Client: The target is a bacterial tetratricopeptide repeat protein, or possibly one domain of it. Where does my 63-residue minibinder sit on it?

Target sequence: MTTFFKLSVLLLGTAIAQISAAEISYEQELKQGCAKIKSYAQLGKKYYDQRDYAKAIDQFELQASWTHFCILNQEESGSKLTARDMDLANNNVGLSYAKSGQPLWARAWFLRDGTTDTSRFNLKQLPPPAISSSLEGTYVRPNGFGQWYYVFVSKKAKSYQIDFQGYYFGLRGLIYGPNMGNFTIQMPLSQKQAQYRYQDCKIDLAFNADTKIGQFITIKQSESDSACGFGHNVFADGIYQKVESDLNQKTSKGSP

Starting binder: MSFFEQFRRLFRRLRRNPHSPFFRMFVRYLRRRYGLEFLREVASDLSDDEFDDLLDSLDSSAF

Modelled complex:
């Protein structure tokens, strides 16, 4: 019974356990990831103190991502993390970007969840946001799950190519995957406004700049997610601030 | 933009932080829903060794 039963149970248990292990693996991975937040913060601080800001960014972004995810999945994770923990994580990322000479990314992280006392202090230490005559670059808006929505603007011979990439992970994202929404449009180099249309959906993009966030895109979406051809809970609306001027940077992990 | 290219772009973006919950959830979803060969193509920028390491990291968390 022992060897034969173990083998037979292993075969039947493999089929049943693979179904059960997928659901257990999701919850186990969530709990393990949430338990690692302290170590991400400690490693991030170690690298930061060593002036290894690239590695500090990697660790602090893991702190931020997991903090956001664990708060949003608090029932399943058992996490007791708070908005203060989220603010700390965002500011740790922002400080590391500032030290690495990437102040536009630092500004985006300091502003990610609104203005706090910590983020206001850190924002005051940044130079004024650089403004370029070119609209080319990476523009970002926070999403509701600790991630960014992206607009990539590539300068071509006679136009800017504008690529929107939005996604949404639900609470059961391992089972159903992300919902996504994408579009690509062209805008003449002389213009600062563009429109995407999909059936009755109209999405207006306007390029602007100010002294607070630098260059940005305001996006207005006329219809709901599905009416615009997007997956559920994907909306392009918002203010997308420029964080990178060069789409060829290897560290940006930018668009194609 | 093709359905496949949307997944490749999201993979490249999320890979920036390969231990993040979003990257791991996405990779597991692609493997389960579309299979290993589709995932290999989505992850075409990875070397074979890097791809094997990715699969090992997902399987080790299932243990």
């Amino acid at each position: 019974m022992t060897t034969f039963f173990k083998l037979s149970v292993l075969l039947l248990g493999t089929a049943i356990a693979q179904i059960s292990a997928a659901e257990i693996s999701y919850e186990q991975e969530l709990k393990q990831g949430c338990a690692k937040i302290k170590s991400y913060a400690q490693l991030g601080k170690k690298y930061y103190d060593q002036r290894d800001y690239a590695k500090a960014i990697d660790q602090f972004e893991l702190q931020a991502s997991w903090t956001h995810f664990c708060i949003l999945n608090q029932e399943e994770s058992g996490s007791k993390l708070t908005a203060r923990d989220m603010d700390l994580a965002n500011n740790n990322v922002g400080l590391s970007y500032a030290k690495s000479g990437q102040p536009l990314w630092a500004r985006a992280w300091f502003l990610r969840d609104g203005t706090t006392d910590t983020s206001r202090f850190n924002l005051k230490q940044l130079p004024p946001p650089a403004i370029s005559s070119s609209l080319e670059g990476t523009y970002v808006r926070p999403n509701g799950f600790g991630q960014w929505y992206y607009v990539f603007v590539s300068k071509k011979a006679k136009s800017y190519q504008i690529d929107f990439q939005g996604y949404y992970f639900g609470l059961r994202g391992l089972i159903y995957g992300p919902n996504m929404g994408n579009f690509t449009i062209q805008m003449p180099l002389s213009q600062k406004q563009a429109q995407y249309r999909y059936q009755d959906c109209k999405i207006d993009l306007a390029f602007n700049a100010d002294t607070k966030i630098g260059q940005f895109i305001t996006i207005k979406q006329s219809e709901s997610d599905s009416a615009c051809g997007f997956g559920h809970n994907v909306f392009a609306d918002g203010i997308y601030q420029k964080v990178e001027s060069d789409l060829n940077q290897k560290t940006s992990k930018g668009s194609p | 933009m093709s359905f496949f290219e949307q997944f490749r772009r999201l993979f490249r973006r999320l890979r920036r932080n390969p231990h993040s919950p979003f990257f791991r959830m996405f990779v597991r979803y692609l493997r389960r829903r579309y299979g290993l060969e589709f995932l290999r193509e989505v992850a075409s920028d990875l070397s074979d060794d890097e791809f094997d390491d990715l699969l090992d990291s997902l399987d080790s968390s299932a243990f």

Consultant: The binder's first helix lies against the target's strands, around Gln165, Tyr167 and Met180. Its second helix covers a hydrophobic patch including target Trp66, Phe69 and Phe169, with Glu29 at the edge. All structures and effects on binding here are computed predictions, not measurements.

Client: With the starting binder as the current lead, would the Phe7 to Tyr mutant bind less well?

Consultant: No, it is predicted to bind about as well. Either ring at this first-helix position rests on target Met180, and the added hydroxyl finds no partner. Phe7 stays.

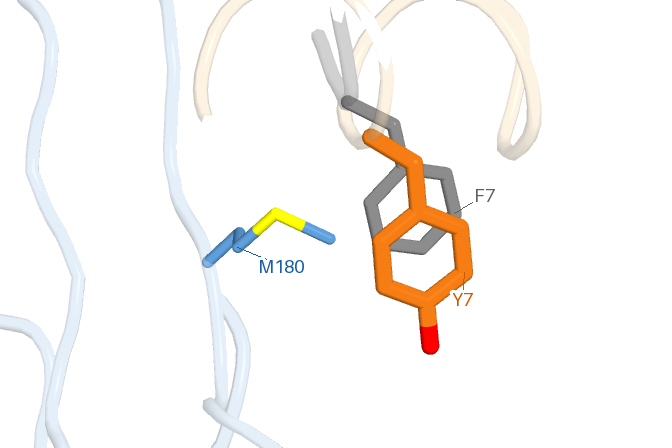
Binder Phe7 to Tyr beside target Met180, with the old side chain gray, the new one orange and the target blue. In every panel, a dashed line is a polar contact in that particular model; the description keeps to bonds found in a majority of the models.

Client: How does Arg9 to Lys compare with the current lead?

Consultant: Its modelled binding is much the same, so Arg9 stays. This first-helix arginine forms a salt bridge with target Asp163 and touches Gln165 and Pro256, whereas lysine only grazes Gln165. The bridge appears dispensable.

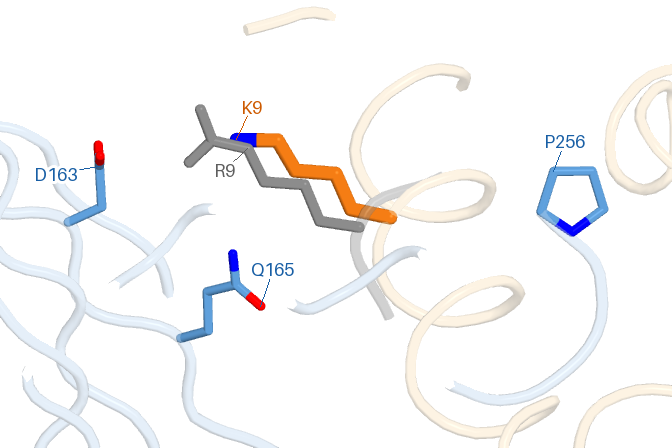
Binder Arg9 to Lys, with target Asp163, Gln165 and Pro256.

Client: Is Phe63 to Met likely to hurt the interaction?

Consultant: No, the predicted interaction stays about the same. At the binder's tail, phenylalanine has no stable contact and methionine merely brushes target Lys36. The swap is not kept.

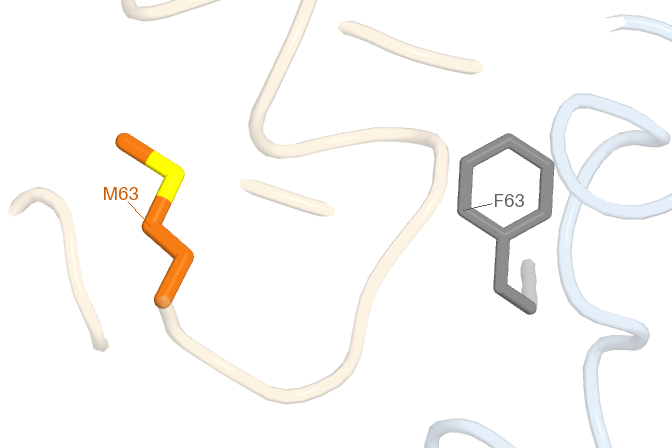
Binder Phe63 to Met, with the old binder overlaid on the new pose and no target residue near enough to draw.

Client: Would Leu58 to Phe weaken binding?

Consultant: No, it is predicted to bind better and becomes the current lead. Leu58, in the fourth helix, has no lasting hold on the target, while the larger ring just reaches target Glu29. Elsewhere, binder Gln6 gains contact with target Met180, and binder Arg32 loses target Ile175. These small shifts do not clearly explain the gain.

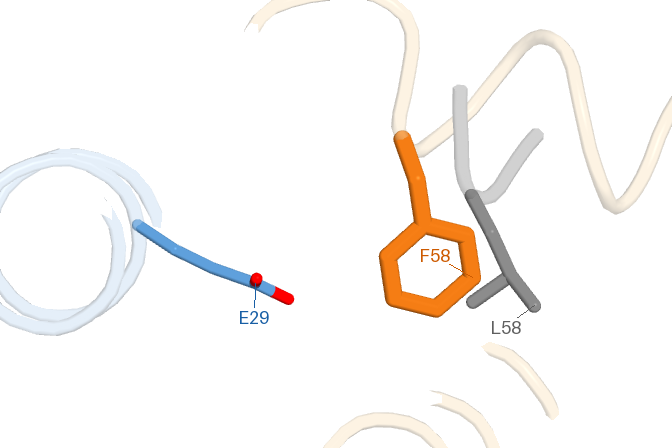
Binder Leu58 to Phe, with target Glu29.

Client: Describe how the Phe3 to Arg mutant binds.

Consultant: Far more tightly than the current lead, by prediction, so Arg3 is carried forward with Phe58. Phe3, early in the first helix, makes no steady contact, and arginine lightly touches target Pro178 and Met180. At the binder's other end, Phe58 now meets target Glu23 and Phe63 meets target Ile24. The benefit may be indirect, since arginine's own contacts seem too slight to account for it.

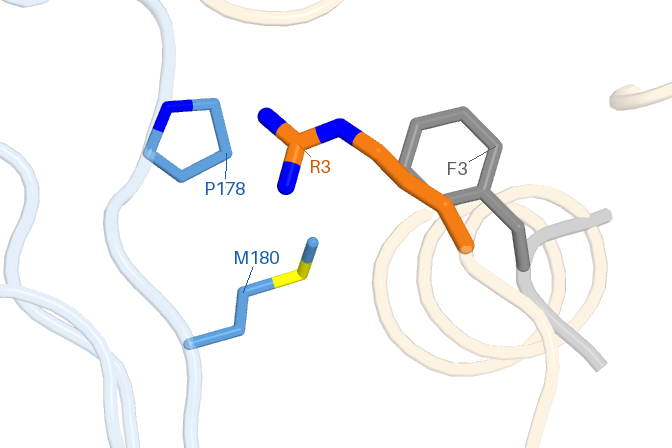
Binder Phe3 to Arg, with target Pro178 and Met180.

Client: Is changing Phe58 back to Leu likely to hurt?

Consultant: Yes, predicted binding is far worse, so Phe58 stays. In the current lead it lies against target Glu23 and makes a backbone-to-backbone hydrogen bond with target Ile24. Leucine does neither, and binder Arg28 and Phe63 also lose their hold on Ile24. The ring probably helps seat this end of the binder.

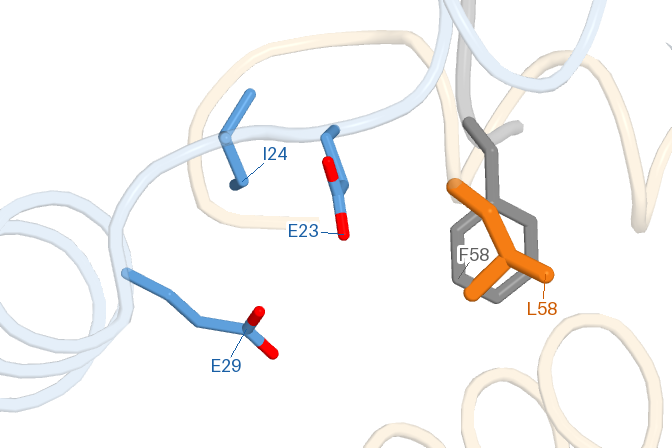
Binder Phe58 to Leu, with target Glu23, Ile24 and Glu29.

Client: Would the Arg24 to Leu mutant bind less well?

Consultant: Yes, far less well in the prediction, and it is dropped. Arg24, in the second helix, forms a salt bridge with target Glu29. Leucine cannot pair with that charge and only skims target Trp66 and Leu174, which suggests that this acidic edge needs a positive partner.

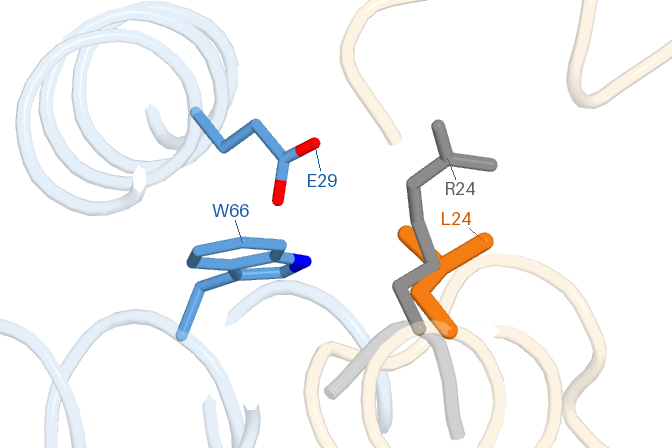
Binder Arg24 to Leu, with target Glu29 and Trp66.

Client: How does Phe63 to Ile compare?

Consultant: It is expected to bind much as the current lead does. Phe63 now rests on target Ile24 and Gln32, while isoleucine has no consistent contact, so that packing seems to add little. Phe63 remains.

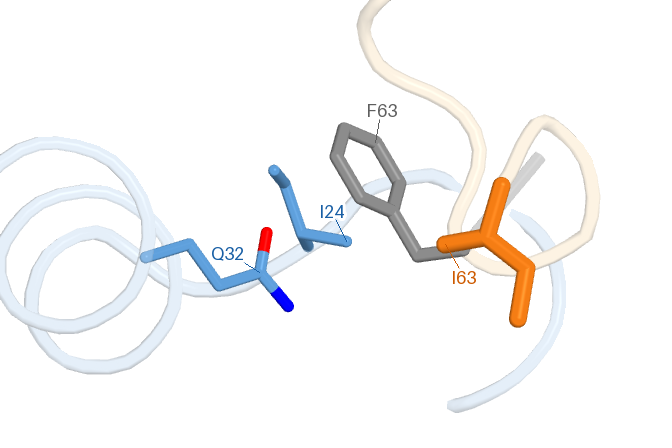
Binder Phe63 to Ile, with target Ile24 and Gln32.

Client: Could Tyr29 to Trp harm the interaction?

Consultant: Probably not, as computed binding is about the same. Tyr29, in the second helix, lies along target Ile175, Tyr176, Gly177 and Pro178. Tryptophan covers much the same stretch and hydrogen-bonds to the Ile175 backbone. Either ring appears to fit, and Tyr29 stays.

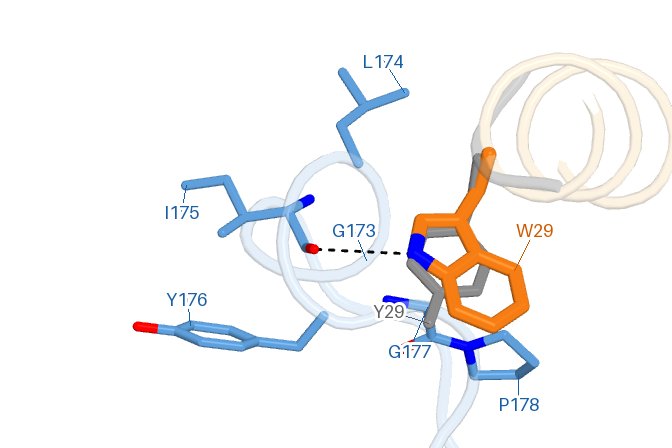
Binder Tyr29 to Trp, with target Gly173 through Pro178.

Client: Would His19 to Glu weaken binding?

Consultant: No, predicted binding is about level, and the swap is left out. In the loop between the first two helices, both residues touch target Leu62 and hydrogen-bond through their backbone to target Trp66. Glutamate adds a hydrogen bond to target Tyr40, without evident benefit.

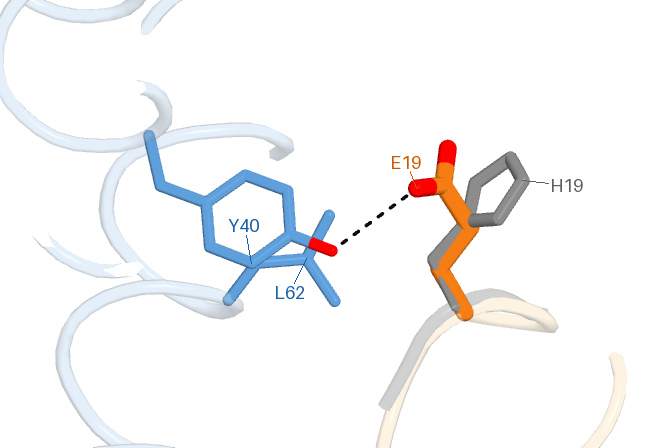
Binder His19 to Glu, with target Tyr40 and Leu62.

Client: Describe how Pro21 to Gly compares with the current lead.

Consultant: It is modelled to bind far more weakly and is discarded. Pro21 starts the second helix, nestled against target Ser65, Trp66 and Phe69. Glycine hardly reaches the two aromatic rings. Losing proline's nonpolar surface probably matters, and added backbone flexibility may too.

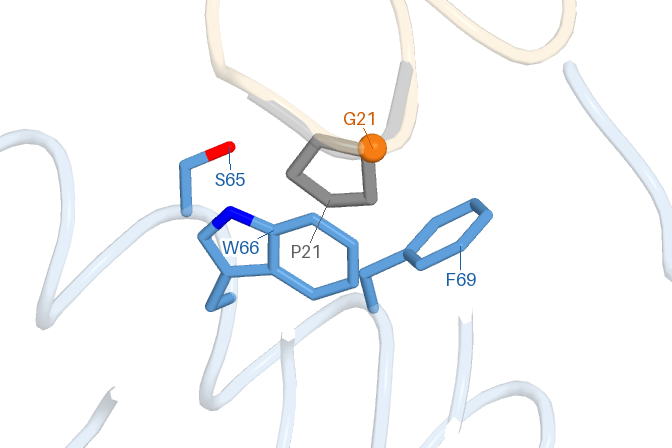
Binder Pro21 to Gly, with target Ser65, Trp66 and Phe69.

Client: Is Pro21 to Thr likely to hurt?

Consultant: Yes, the prediction is far worse, so Pro21 stays. This mutant cannot be placed reliably, which leaves its contacts unknown. Threonine, like glycine, lacks the rigid ring, so proline's shape may be what suits target Trp66 and Phe69.

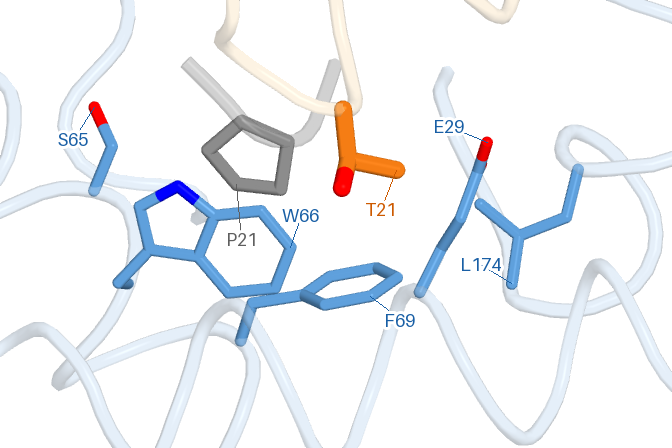
Binder Pro21 to Thr, with target Glu29, Ser65, Trp66, Phe69 and Leu174.

Client: Would the Arg16 to Tyr mutant bind less well?

Consultant: No, it is expected to bind about as well. At the end of the first helix, arginine touches target Ser252, and tyrosine touches target Lys250 instead. These contacts with the target's tail look interchangeable, and Arg16 is retained.

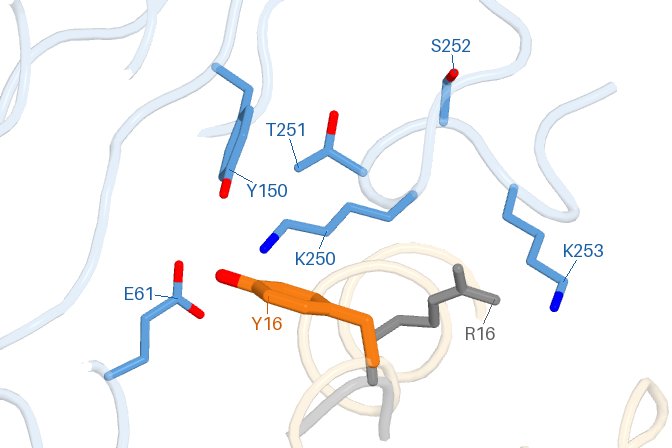
Binder Arg16 to Tyr, with target Glu61, Tyr150 and Lys250 through Lys253.

Client: How does Arg13 to Glu compare?

Consultant: Its predicted binding is far weaker, so Arg13 stays. From the first helix, arginine lies against target Tyr150, Gln165 and Tyr167 and hydrogen-bonds to Gln165. Glutamate keeps only Tyr150. A long, positive hydrogen-bond donor plausibly suits these rings and the amide better than a shorter acid does.

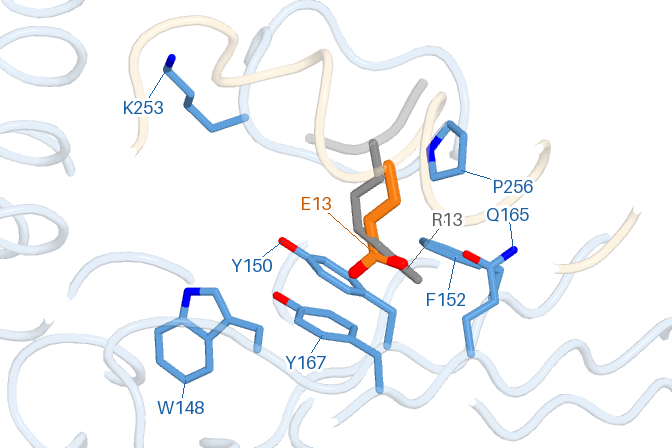
Binder Arg13 to Glu, with target residues including Tyr150, Phe152, Gln165 and Tyr167.

Client: Is Phe22 to Leu likely to hurt the interaction?

Consultant: No, it is predicted to help, and this mutant becomes the current lead. Phe22, in the second helix, contacts target Ser65, Phe69, Phe145, Gln147 and Phe169. Leucine keeps Phe145 and Phe169 and picks up Tyr167, so the smaller, branched side chain may fit this aromatic pocket more comfortably. Binder Arg28 also gains target Tyr26, and binder Asp59 gains target Ala21.

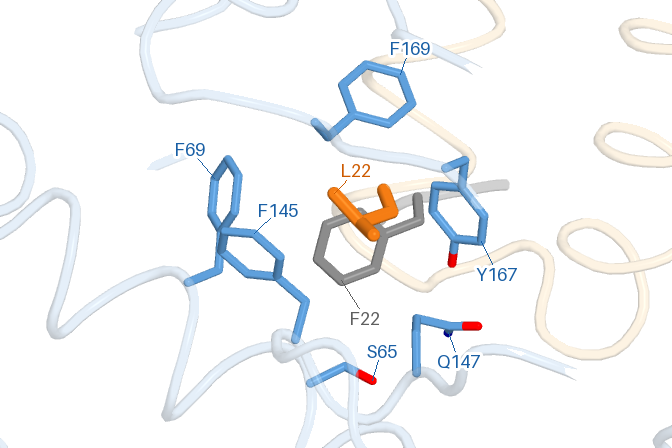
Binder Phe22 to Leu, with target Ser65, Phe69, Phe145, Gln147, Tyr167 and Phe169.

Client: Would Phe7 to Tyr weaken binding in this lead?

Consultant: No, modelled binding is again about equal. Both rings sit on target Pro178 and Met180, and the hydroxyl still seems to offer nothing. Phe7 stays.

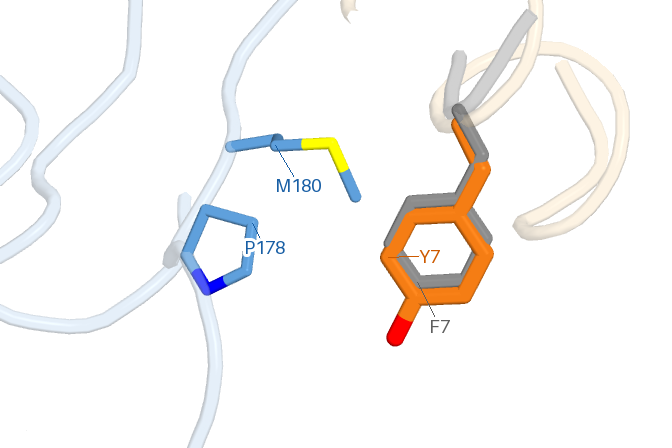
Binder Phe7 to Tyr, with target Pro178 and Met180.

Client: Describe how the His19 to Asp mutant binds.

Consultant: It is predicted to match the current lead, which keeps His19. Aspartate preserves the contact with target Leu62 and the backbone hydrogen bond to target Trp66. That bond needs no particular side chain, which may be why histidine, glutamate and aspartate all serve.

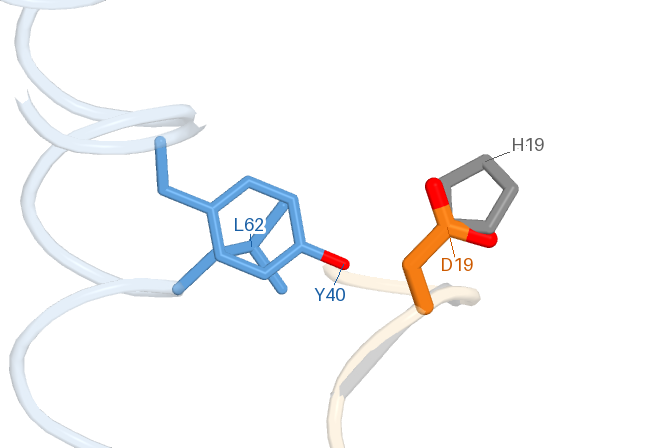
Binder His19 to Asp, with target Tyr40 and Leu62.

Client: Could Arg12 to Trp harm the interaction?

Consultant: Probably not, as computed binding hardly changes. Arg12, in the first helix, has no settled contact. Tryptophan reaches target Lys253 and Gly254, while binder Arg16 loses its hydrogen bond to the backbone of target Ser252. The exchange brings no apparent advantage, so Arg12 stays.

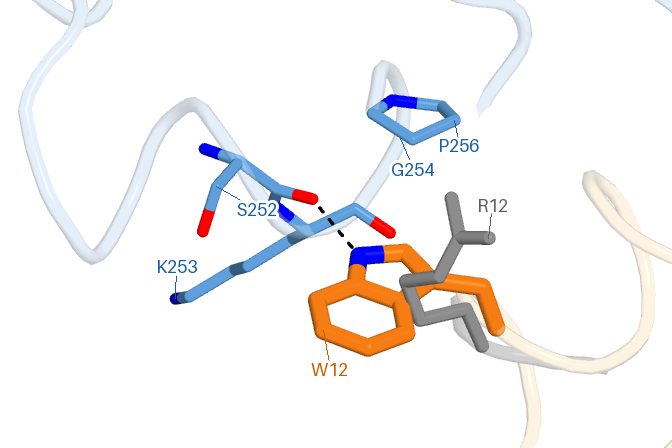
Binder Arg12 to Trp, with target Ser252, Lys253, Gly254 and Pro256.

Client: Which design ranks best overall?

Consultant: The one combining Phe3 to Arg, Phe22 to Leu and Leu58 to Phe. It is predicted to bind far better than the start, with a confidently modelled interface.

Its sequence: MSRFEQFRRLFRRLRRNPHSPLFRMFVRYLRRRYGLEFLREVASDLSDDEFDDLLDSFDSSAF

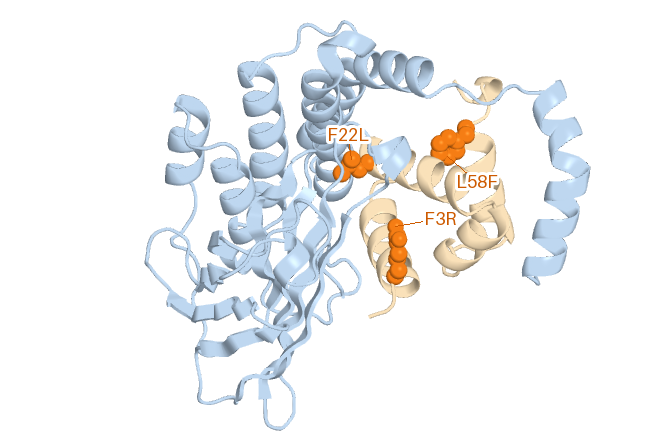
The whole final complex, with the target pale blue, the binder pale orange and the side chains that differ from the start as orange spheres.

Client: What does this target want from a binder?

Consultant: The predictions favor a snug nonpolar center, with binder Pro21 against target Trp66 and Phe69, and leucine rather than phenylalanine at binder position 22. Binder Met25 and Phe26 extend that patch, though neither is varied here. On the flanks, they favor arginine at 13 for target Gln165 and its neighboring tyrosines, and at 24 for target Glu29. They also prefer binder Phe58 beside target Ile24, and binder Arg3 for less obvious reasons.

They argue against glycine or threonine at binder position 21, glutamate at 13, and leucine at 24 or 58. Binder positions 7, 9, 12, 16, 19, 29 and 63 tolerate the swaps tried, but the extra contacts some of those swaps make bring no predicted gain.